# Fitting a minibinder to a bacterial Ig-like domain

The target, a bacterial Ig-like domain-containing protein from an Anaerolineae bacterium: MIKRLCWLLVLGGLAGCNLMADTTTPTPPATPDVPQVAFNAPPNRVQVFDGVLMDLDIVAQDTTAGIARVELYVDGELHTEGEPEVPPTPLFRVSMNWYAQGVGFHTLTAVAYRPDDTPSQEATIVVEVVART

The starting design, a 69-residue minibinder: SIFSPSMSPERAERKFKAPQRQADQMVDYLLNNKGDEFSEEEKKEIVRLRDEYKAMVLREYEEYKRAQQ

Predicted complex (target, then binder):
Amino acid sequence: MIKRLCWLLVLGGLAGCNLMADTTTPTPPATPDVPQVAFNAPPNRVQVFDGVLMDLDIVAQDTTAGIARVELYVDGELHTEGEPEVPPTPLFRVSMNWYAQGVGFHTLTAVAYRPDDTPSQEATIVVEVVART
Amino acid sequence: SIFSPSMSPERAERKFKAPQRQADQMVDYLLNNKGDEFSEEEKKEIVRLRDEYKAMVLREYEEYKRAQQ
């Protein structure tokens, strides 16, 4: 009785139809023991004019060992990184800028790290750069 | 130091390339959007400072690579 309910959390049971439906859900509630990172701004799919210097507001947190740094990637290439004034810190909010050049879609990805280089899951937004008329 | 001796070669290469691109992008932004705010002499100084920064980062990266041998 308790063993079947406890194994629901592990999802190791071989029985039941729920295995297929529940295991395809992208949002298991258990938080892996890794740092967390997110874009606080801009929103995903924001449009900006070509040639603007835009600001990105990134928040990272980790209660296990704290945040040592945050990396920002643009179109798969490292753009810049930020470090807390006193690393590590459990909560790190950083503003980074990006010269938004090139009409089209750009993928921005943030990764936060512990001092031992344990990475967060990737946080990703898409920015659409549009031509000025 | 920009590069630690224990840093993986893959991370070190990314950490070298990013400031090279960012320095070029920032000067391009300044000259394309703020160019009227600078004299020709000031524009040359902006380019010179970019080149000095990029050279410093390159020197540190070469020192890291030498330490890996």
């Amino acid at each position: 009785m308790i063993k079947r309910l406890c194994w629901l959390l592990v999802l190791g049971g071989l029985a039941g139809c729920n295995l297929m439906a529940d295991t395809t859900t992208p949002t298991p509630p258990a938080t892996p023991d890794v740092p967390q990172v997110a874009f606080n701004a801009p929103p995903n799919r924001v449009q900006v004019f070509d040639g603007v210097l835009m600001d990105l507001d990134i928040v990272a947190q980790d209660t296990t060992a704290g945040i040592a740094r945050v990396e920002l990637y643009v179109d798969g290439e490292l753009h810049t990184e930020g470090e807390p004034e006193v690393p590590p810190t459990p909560l790190f909010r950083v503003s980074m800028n990006w010269y938004a050049q090139g009409v089209g879609f750009h993928t921005l990805t943030a990764v936060a790290y512990r001092p031992d280089d344990t990475p967060s899951q990737e946080a990703t937004i898409v920015v659409e750069v549009v031509a000025r008329t | 130091s920009i590069f630690s001796p224990s840093m993986s070669p893959e991370r070190a290469e990314r950490k070298f390339k990013a400031p090279q691109r960012q320095a070029d992008q920032m000067v391009d932004y300044l000259l394309n959007n703020k160019g009227d705010e600078f004299s020709e002499e000031e524009k040359k100084e902006i380019v010179r400072l970019r080149d000095e920064y990029k050279a410093m980062v390159l020197r540190e990266y070469e020192e890291y690579k030498r330490a890996q041998q």

The site lay mostly on the target's strands, running from a charged patch (R69, E71, E77, E81) past Y73, L78 and H79 to the greasier L53 and Y99. The binder met it with its first helix. Every structure and binding outcome here was computed, not measured. Each candidate was compared with the parent sequence, meaning the best design up to that point.

## The arginines of the first helix

R21K+D28G made predicted binding much weaker. Binder R21 had lain against target E77, formed a salt bridge with it and hydrogen-bonded to the backbone of target L78, while binder D28 only grazed target Y99. The candidate could not be placed reliably on the target. Lysine keeps the charge but lacks arginine's spread of hydrogen-bond donors, and glycine tends to loosen a helix, so either swap could have been responsible.

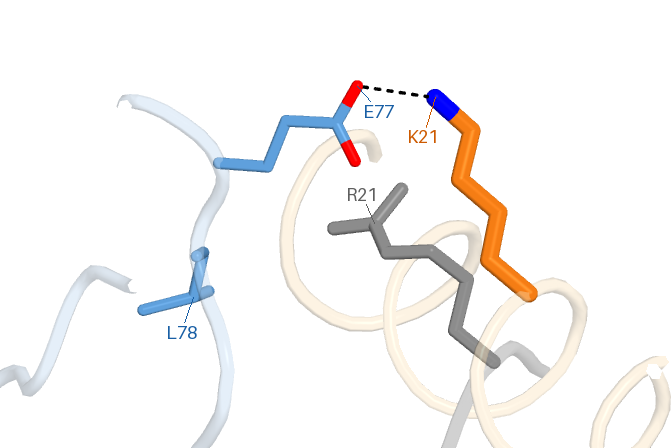
R21K near target E77 and L78, with the old side chain gray, the new one orange and target residues blue. The close-ups each come from a single predicted structure, whose polar contacts are dashed; some don't hold up in repeat predictions, and the text doesn't count them.

With R11G+N32I, predicted affinity decreased sharply. Binder R11 had formed a salt bridge with target E81 and rested against target R69, despite their shared charge. Binder N32 had merely brushed target Y99. No dependable binding mode emerged. Glycine's inability to reach E81 is a plausible cause, although the isoleucine may have contributed.

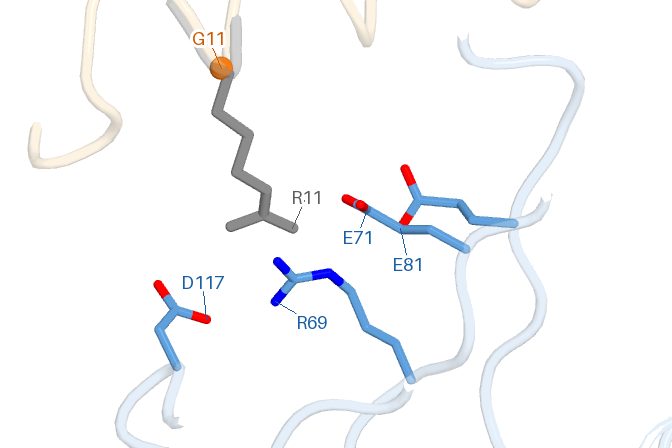
R11G laid onto the parent's pose, beside target R69, E71, E81 and D117.

R14W+D28N was a far poorer predicted binder. Binder R14 had hydrogen-bonded to target Y73 and leaned on target L78, and the model found no convincing arrangement for the candidate. A rigid, uncharged tryptophan may be a poor substitute for a flexible arginine among these polar residues, though the loss of charge at binder position 28 was not tested separately.

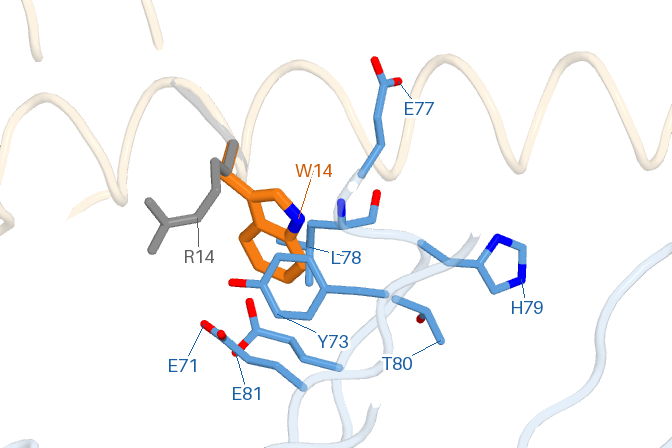
R14W laid onto the parent's pose, among target residues including E71, Y73 and L78.

## The surface from target L78 to Y99

The modelled interaction got weaker with Y29M. Binder Y29 had nestled against both L53 and Y99 of the target, whereas methionine only skimmed target Q101. The binder shifted, bringing its Q22 against target H79 but parting its M26 from target L53. A flexible chain apparently could not replace the broad, flat ring that had helped seat this stretch of helix.

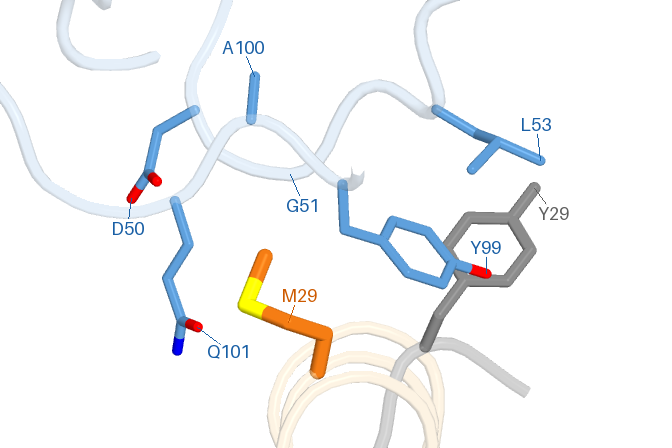
Y29M with target L53, Y99, Q101 and their neighbours.

Q25V+Y29F was much less likely to bind, by the model. Binder Q25 had made only glancing contact with target H79 and Y99, and phenylalanine preserved the ring that Y29 had set against target L53 and Y99. Even so, the complex was too uncertain to interpret. The missing hydroxyl may have mattered, or valine, which branches close to the backbone, may have strained the helix.

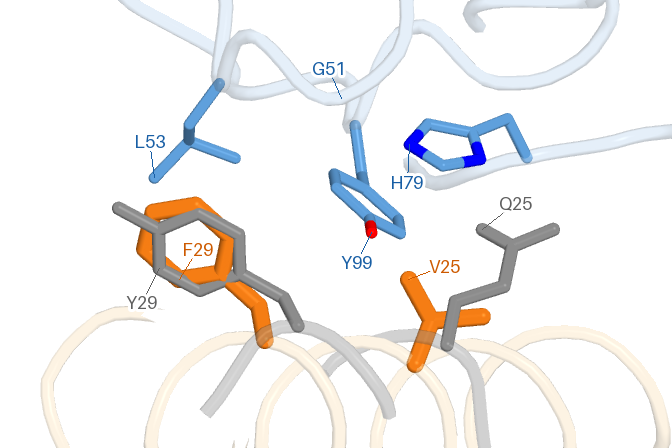
Q25V+Y29F near target G51, L53, H79 and Y99.

Predicted binding was far weaker for A18H+Y29L. The small methyl group of binder A18 had fitted against target L78 and H79, and the candidate had no well-defined position on the target. Histidine probably crowded that close approach, while leucine removed the ring facing target L53 and Y99. Their effects could not be separated.

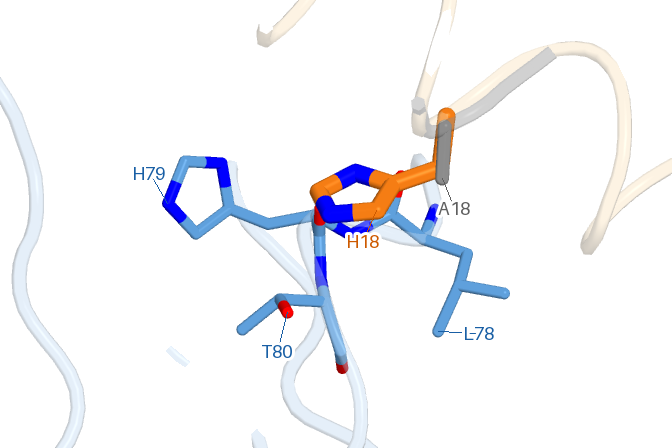
A18H laid onto the parent's pose, next to target L78, H79 and T80.

R14N+A18F also brought a large decrease in predicted affinity. Both binder positions had touched target L78, and no trustworthy complex remained. Asparagine is probably too short to reproduce the hydrogen bond from R14 to target Y73, and phenylalanine demands much more room than alanine. Either change might have unseated the helix.

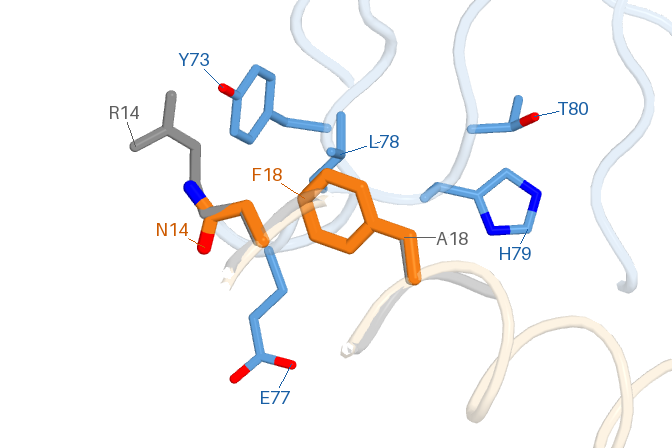
R14N+A18F laid onto the parent's pose, facing target Y73 and residues E77 to T80.

N32R left predicted binding about the same, so it was not carried forward. Asparagine had brushed target Y99, and arginine brushed both Y99 and Q101. Binder D28 gained a hydrogen bond to target Y99, with no clear benefit. Position 32 seemed to lie on the rim, where a long polar side chain can stay mostly in water.

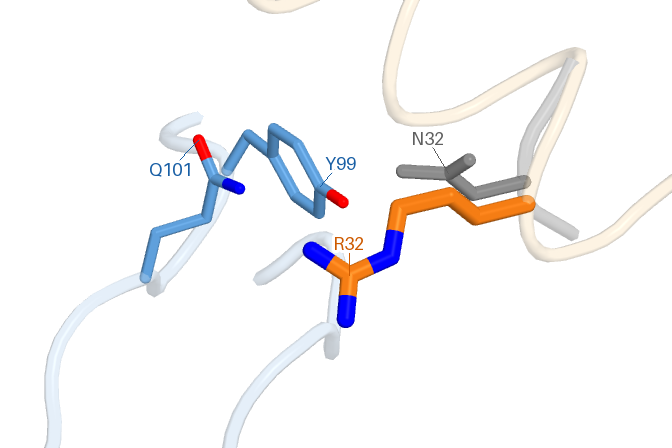
N32R beside target Y99 and Q101.

With Y29Q, the modelled interaction got much weaker. The tyrosine's packing against target L53 and Y99 gave way to a complex the model could not resolve with confidence. Glutamine can form hydrogen bonds but offers little nonpolar surface. Together with the methionine result, this suggested that neither polarity nor greasiness alone could stand in for tyrosine.

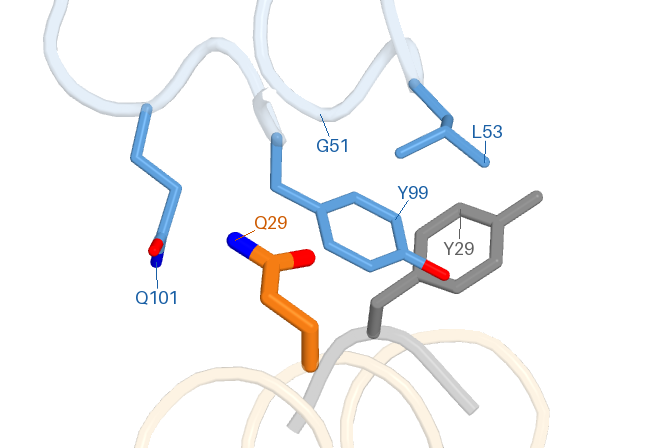
Y29Q near target G51, L53, Y99 and Q101.

## The charged patch and the helix's far end

R11E+N33S was a much poorer predicted binder. Binder R11 had paired with target E81, while binder N33 had lightly touched target G51 and Y99. The candidate found no reliable placement. Glutamate might have been expected to suit target R69, but it would also repel E81. As with glycine here, the result fitted a need for the salt bridge, although both tests included a second swap.

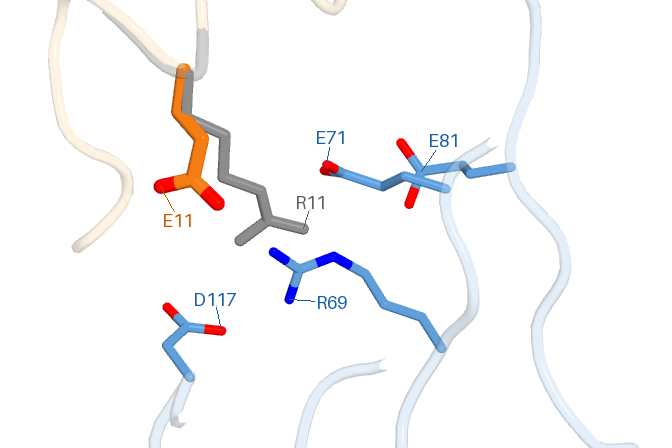
R11E laid onto the parent's pose, beside target R69, E71, E81 and D117.

Predicted affinity increased with V27A+E37L, which became the parent sequence. Neither binder position held a steady contact with the target before or after, but binder N33 gained a hydrogen bond to the backbone of target G51. Alanine and leucine both favor helices, so they may have steadied this end of the first helix. The contacts did not show which swap helped.

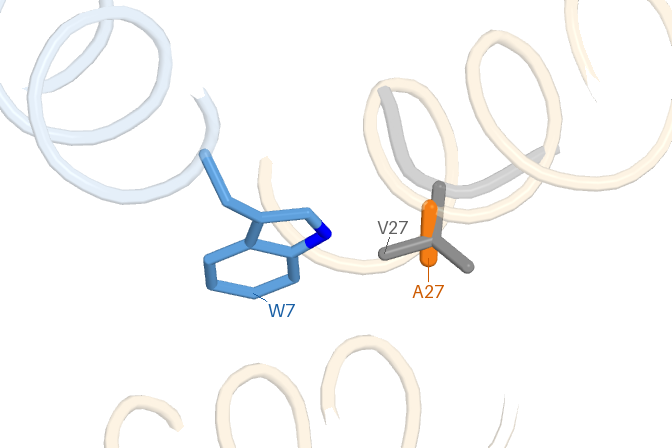
V27A with target W7, the old binder laid onto the new pose.

K15L+R21F made the design far less likely to bind, by the model. Binder K15 had lain along target E81 and formed a salt bridge with it, much as binder R21 had with target E77. No credible binding mode survived. Nonpolar side chains cannot pair with these glutamates, and the backbone hydrogen bond to target L78 would also be lost. Probably the target's acidic groups needed their partners, though neither swap was tested alone.

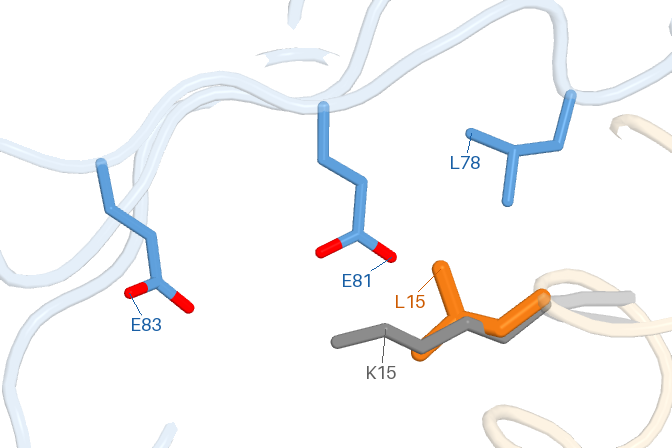
K15L laid onto the parent's pose, near target L78, E81 and E83.

For K15N+Q25V, predicted binding was much weaker. The binder adopted a different pose in which neither new residue kept a steady contact. Gone were the salt bridge from binder K15 to target E81 and the light touch of binder Q25 on target H79 and Y99. Short, neutral asparagine is a likely culprit, but Q25V had also appeared in an earlier weakened candidate and remained a suspect.

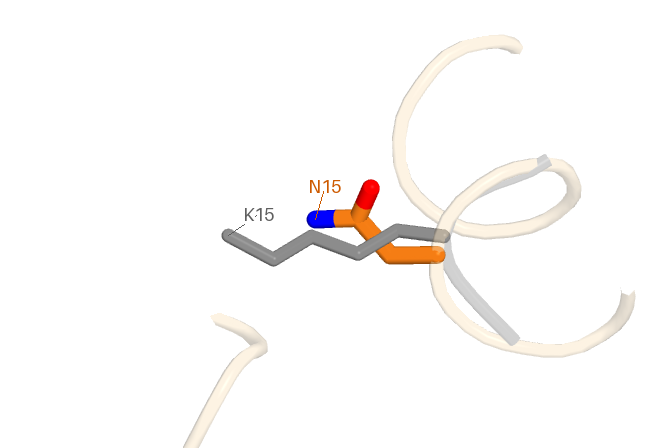
K15N with the old binder laid onto the new pose, and no target residue close enough to be drawn.

## The middle of the first helix

The modelled interaction got far weaker with M26V. Methionine had rested on target L53, whereas valine made no lasting contact with the target. Binder R14 newly packed against target Y73, which did not compensate. Both residues at position 26 are nonpolar, so the loss probably reflected valine's shorter reach, perhaps compounded by its poorer fit in a helix.

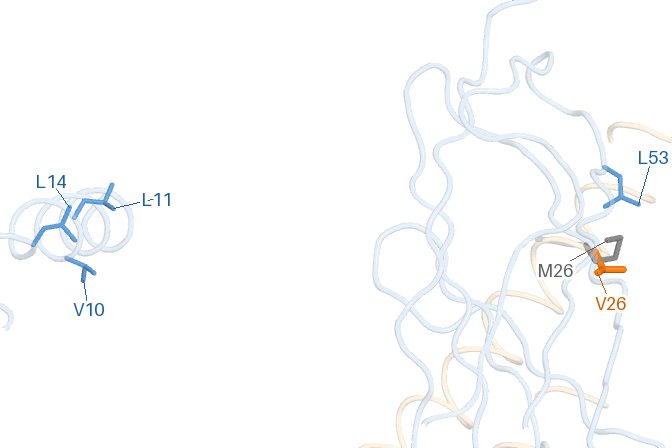
M26V with target V10, L11, L14 and L53.

A18I caused a steep decrease in predicted affinity. Alanine had sat snugly against target L78 and H79, but with isoleucine the model could not settle on a complex. This single swap supported what the histidine and phenylalanine candidates had suggested: the helix probably passed too close to the target here to admit a bulky side chain.

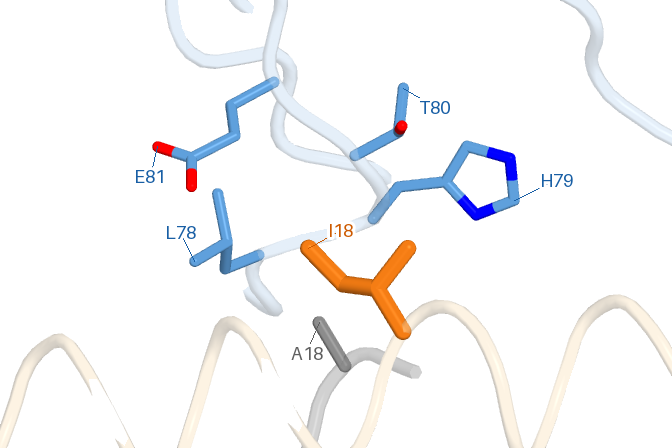
A18I next to target L78, H79, T80 and E81.

P19E was a much better predicted binder and became the parent sequence. Neither proline nor glutamate at this binder position made steady contact with the target, yet binder R14 gained a salt bridge to target E71. Proline lacks the backbone hydrogen that a regular helix needs, so replacing it may have let the helix present its neighbouring side chains better. Glutamate's own contribution could not be separated from the removal of proline.

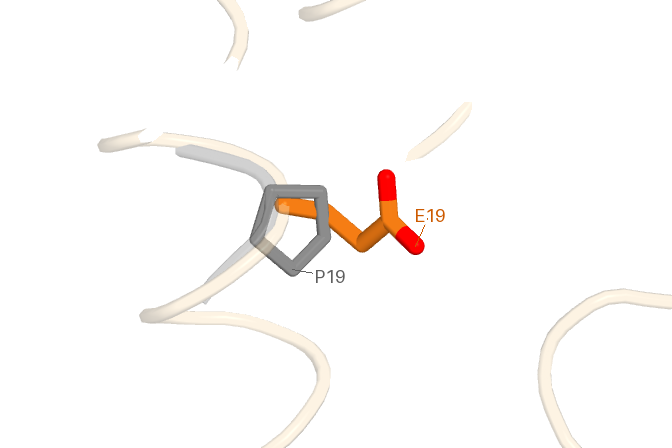
P19E, with no target residue close enough to be drawn.

## The whole interface

The best design overall carried V27A+E37L+P19E: SIFSPSMSPERAERKFKAEQRQADQMADYLLNNKGDLFSEEEKKEIVRLRDEYKAMVLREYEEYKRAQQ

Its predicted binding was much stronger than that of the starting design, and its interface was modelled with confidence. Besides the new contacts of binder R14 and N33, binder Q22 hydrogen-bonded to target T80 and the backbone of H79. Binder D28 rested on target Y99 and hydrogen-bonded to Q101, while binder A18 now packed against L78 alone.

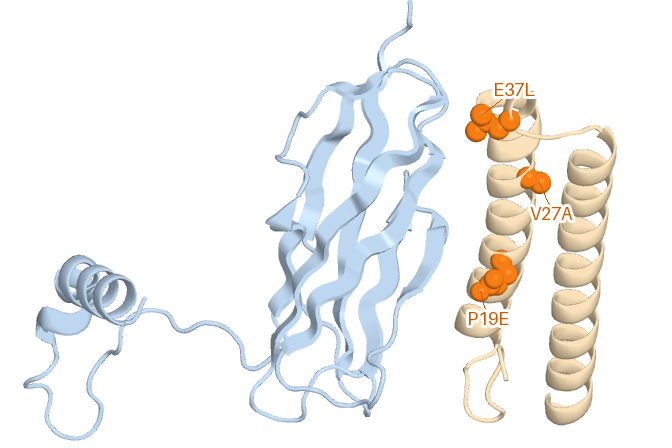
The whole final complex, with the target pale blue, the binder pale orange and the side chains that differ from the start as orange spheres.

The predictions favored a helix with long, positive side chains facing the target's glutamates: binder R11 and K15 for E81, R14 for E71, and R21 for E77. Those positions were changed only in paired swaps, so their individual importance remained uncertain. Single swaps gave firmer support for a small alanine at binder position 18 against target L78, a long nonpolar methionine at 26 reaching target L53, and tyrosine at 29 spanning target L53 and Y99. Polar binder residues at 22, 28 and 33 supplied further hydrogen bonds, and position 32 tolerated arginine.

The predictions argued against bulk at binder position 18, a short branched residue at 26, replacing the tyrosine at 29, and stripping positive charge from the contact face. They favored keeping that face intact and supporting it with helix-friendly residues at positions away from the target, above all in place of the proline at 19.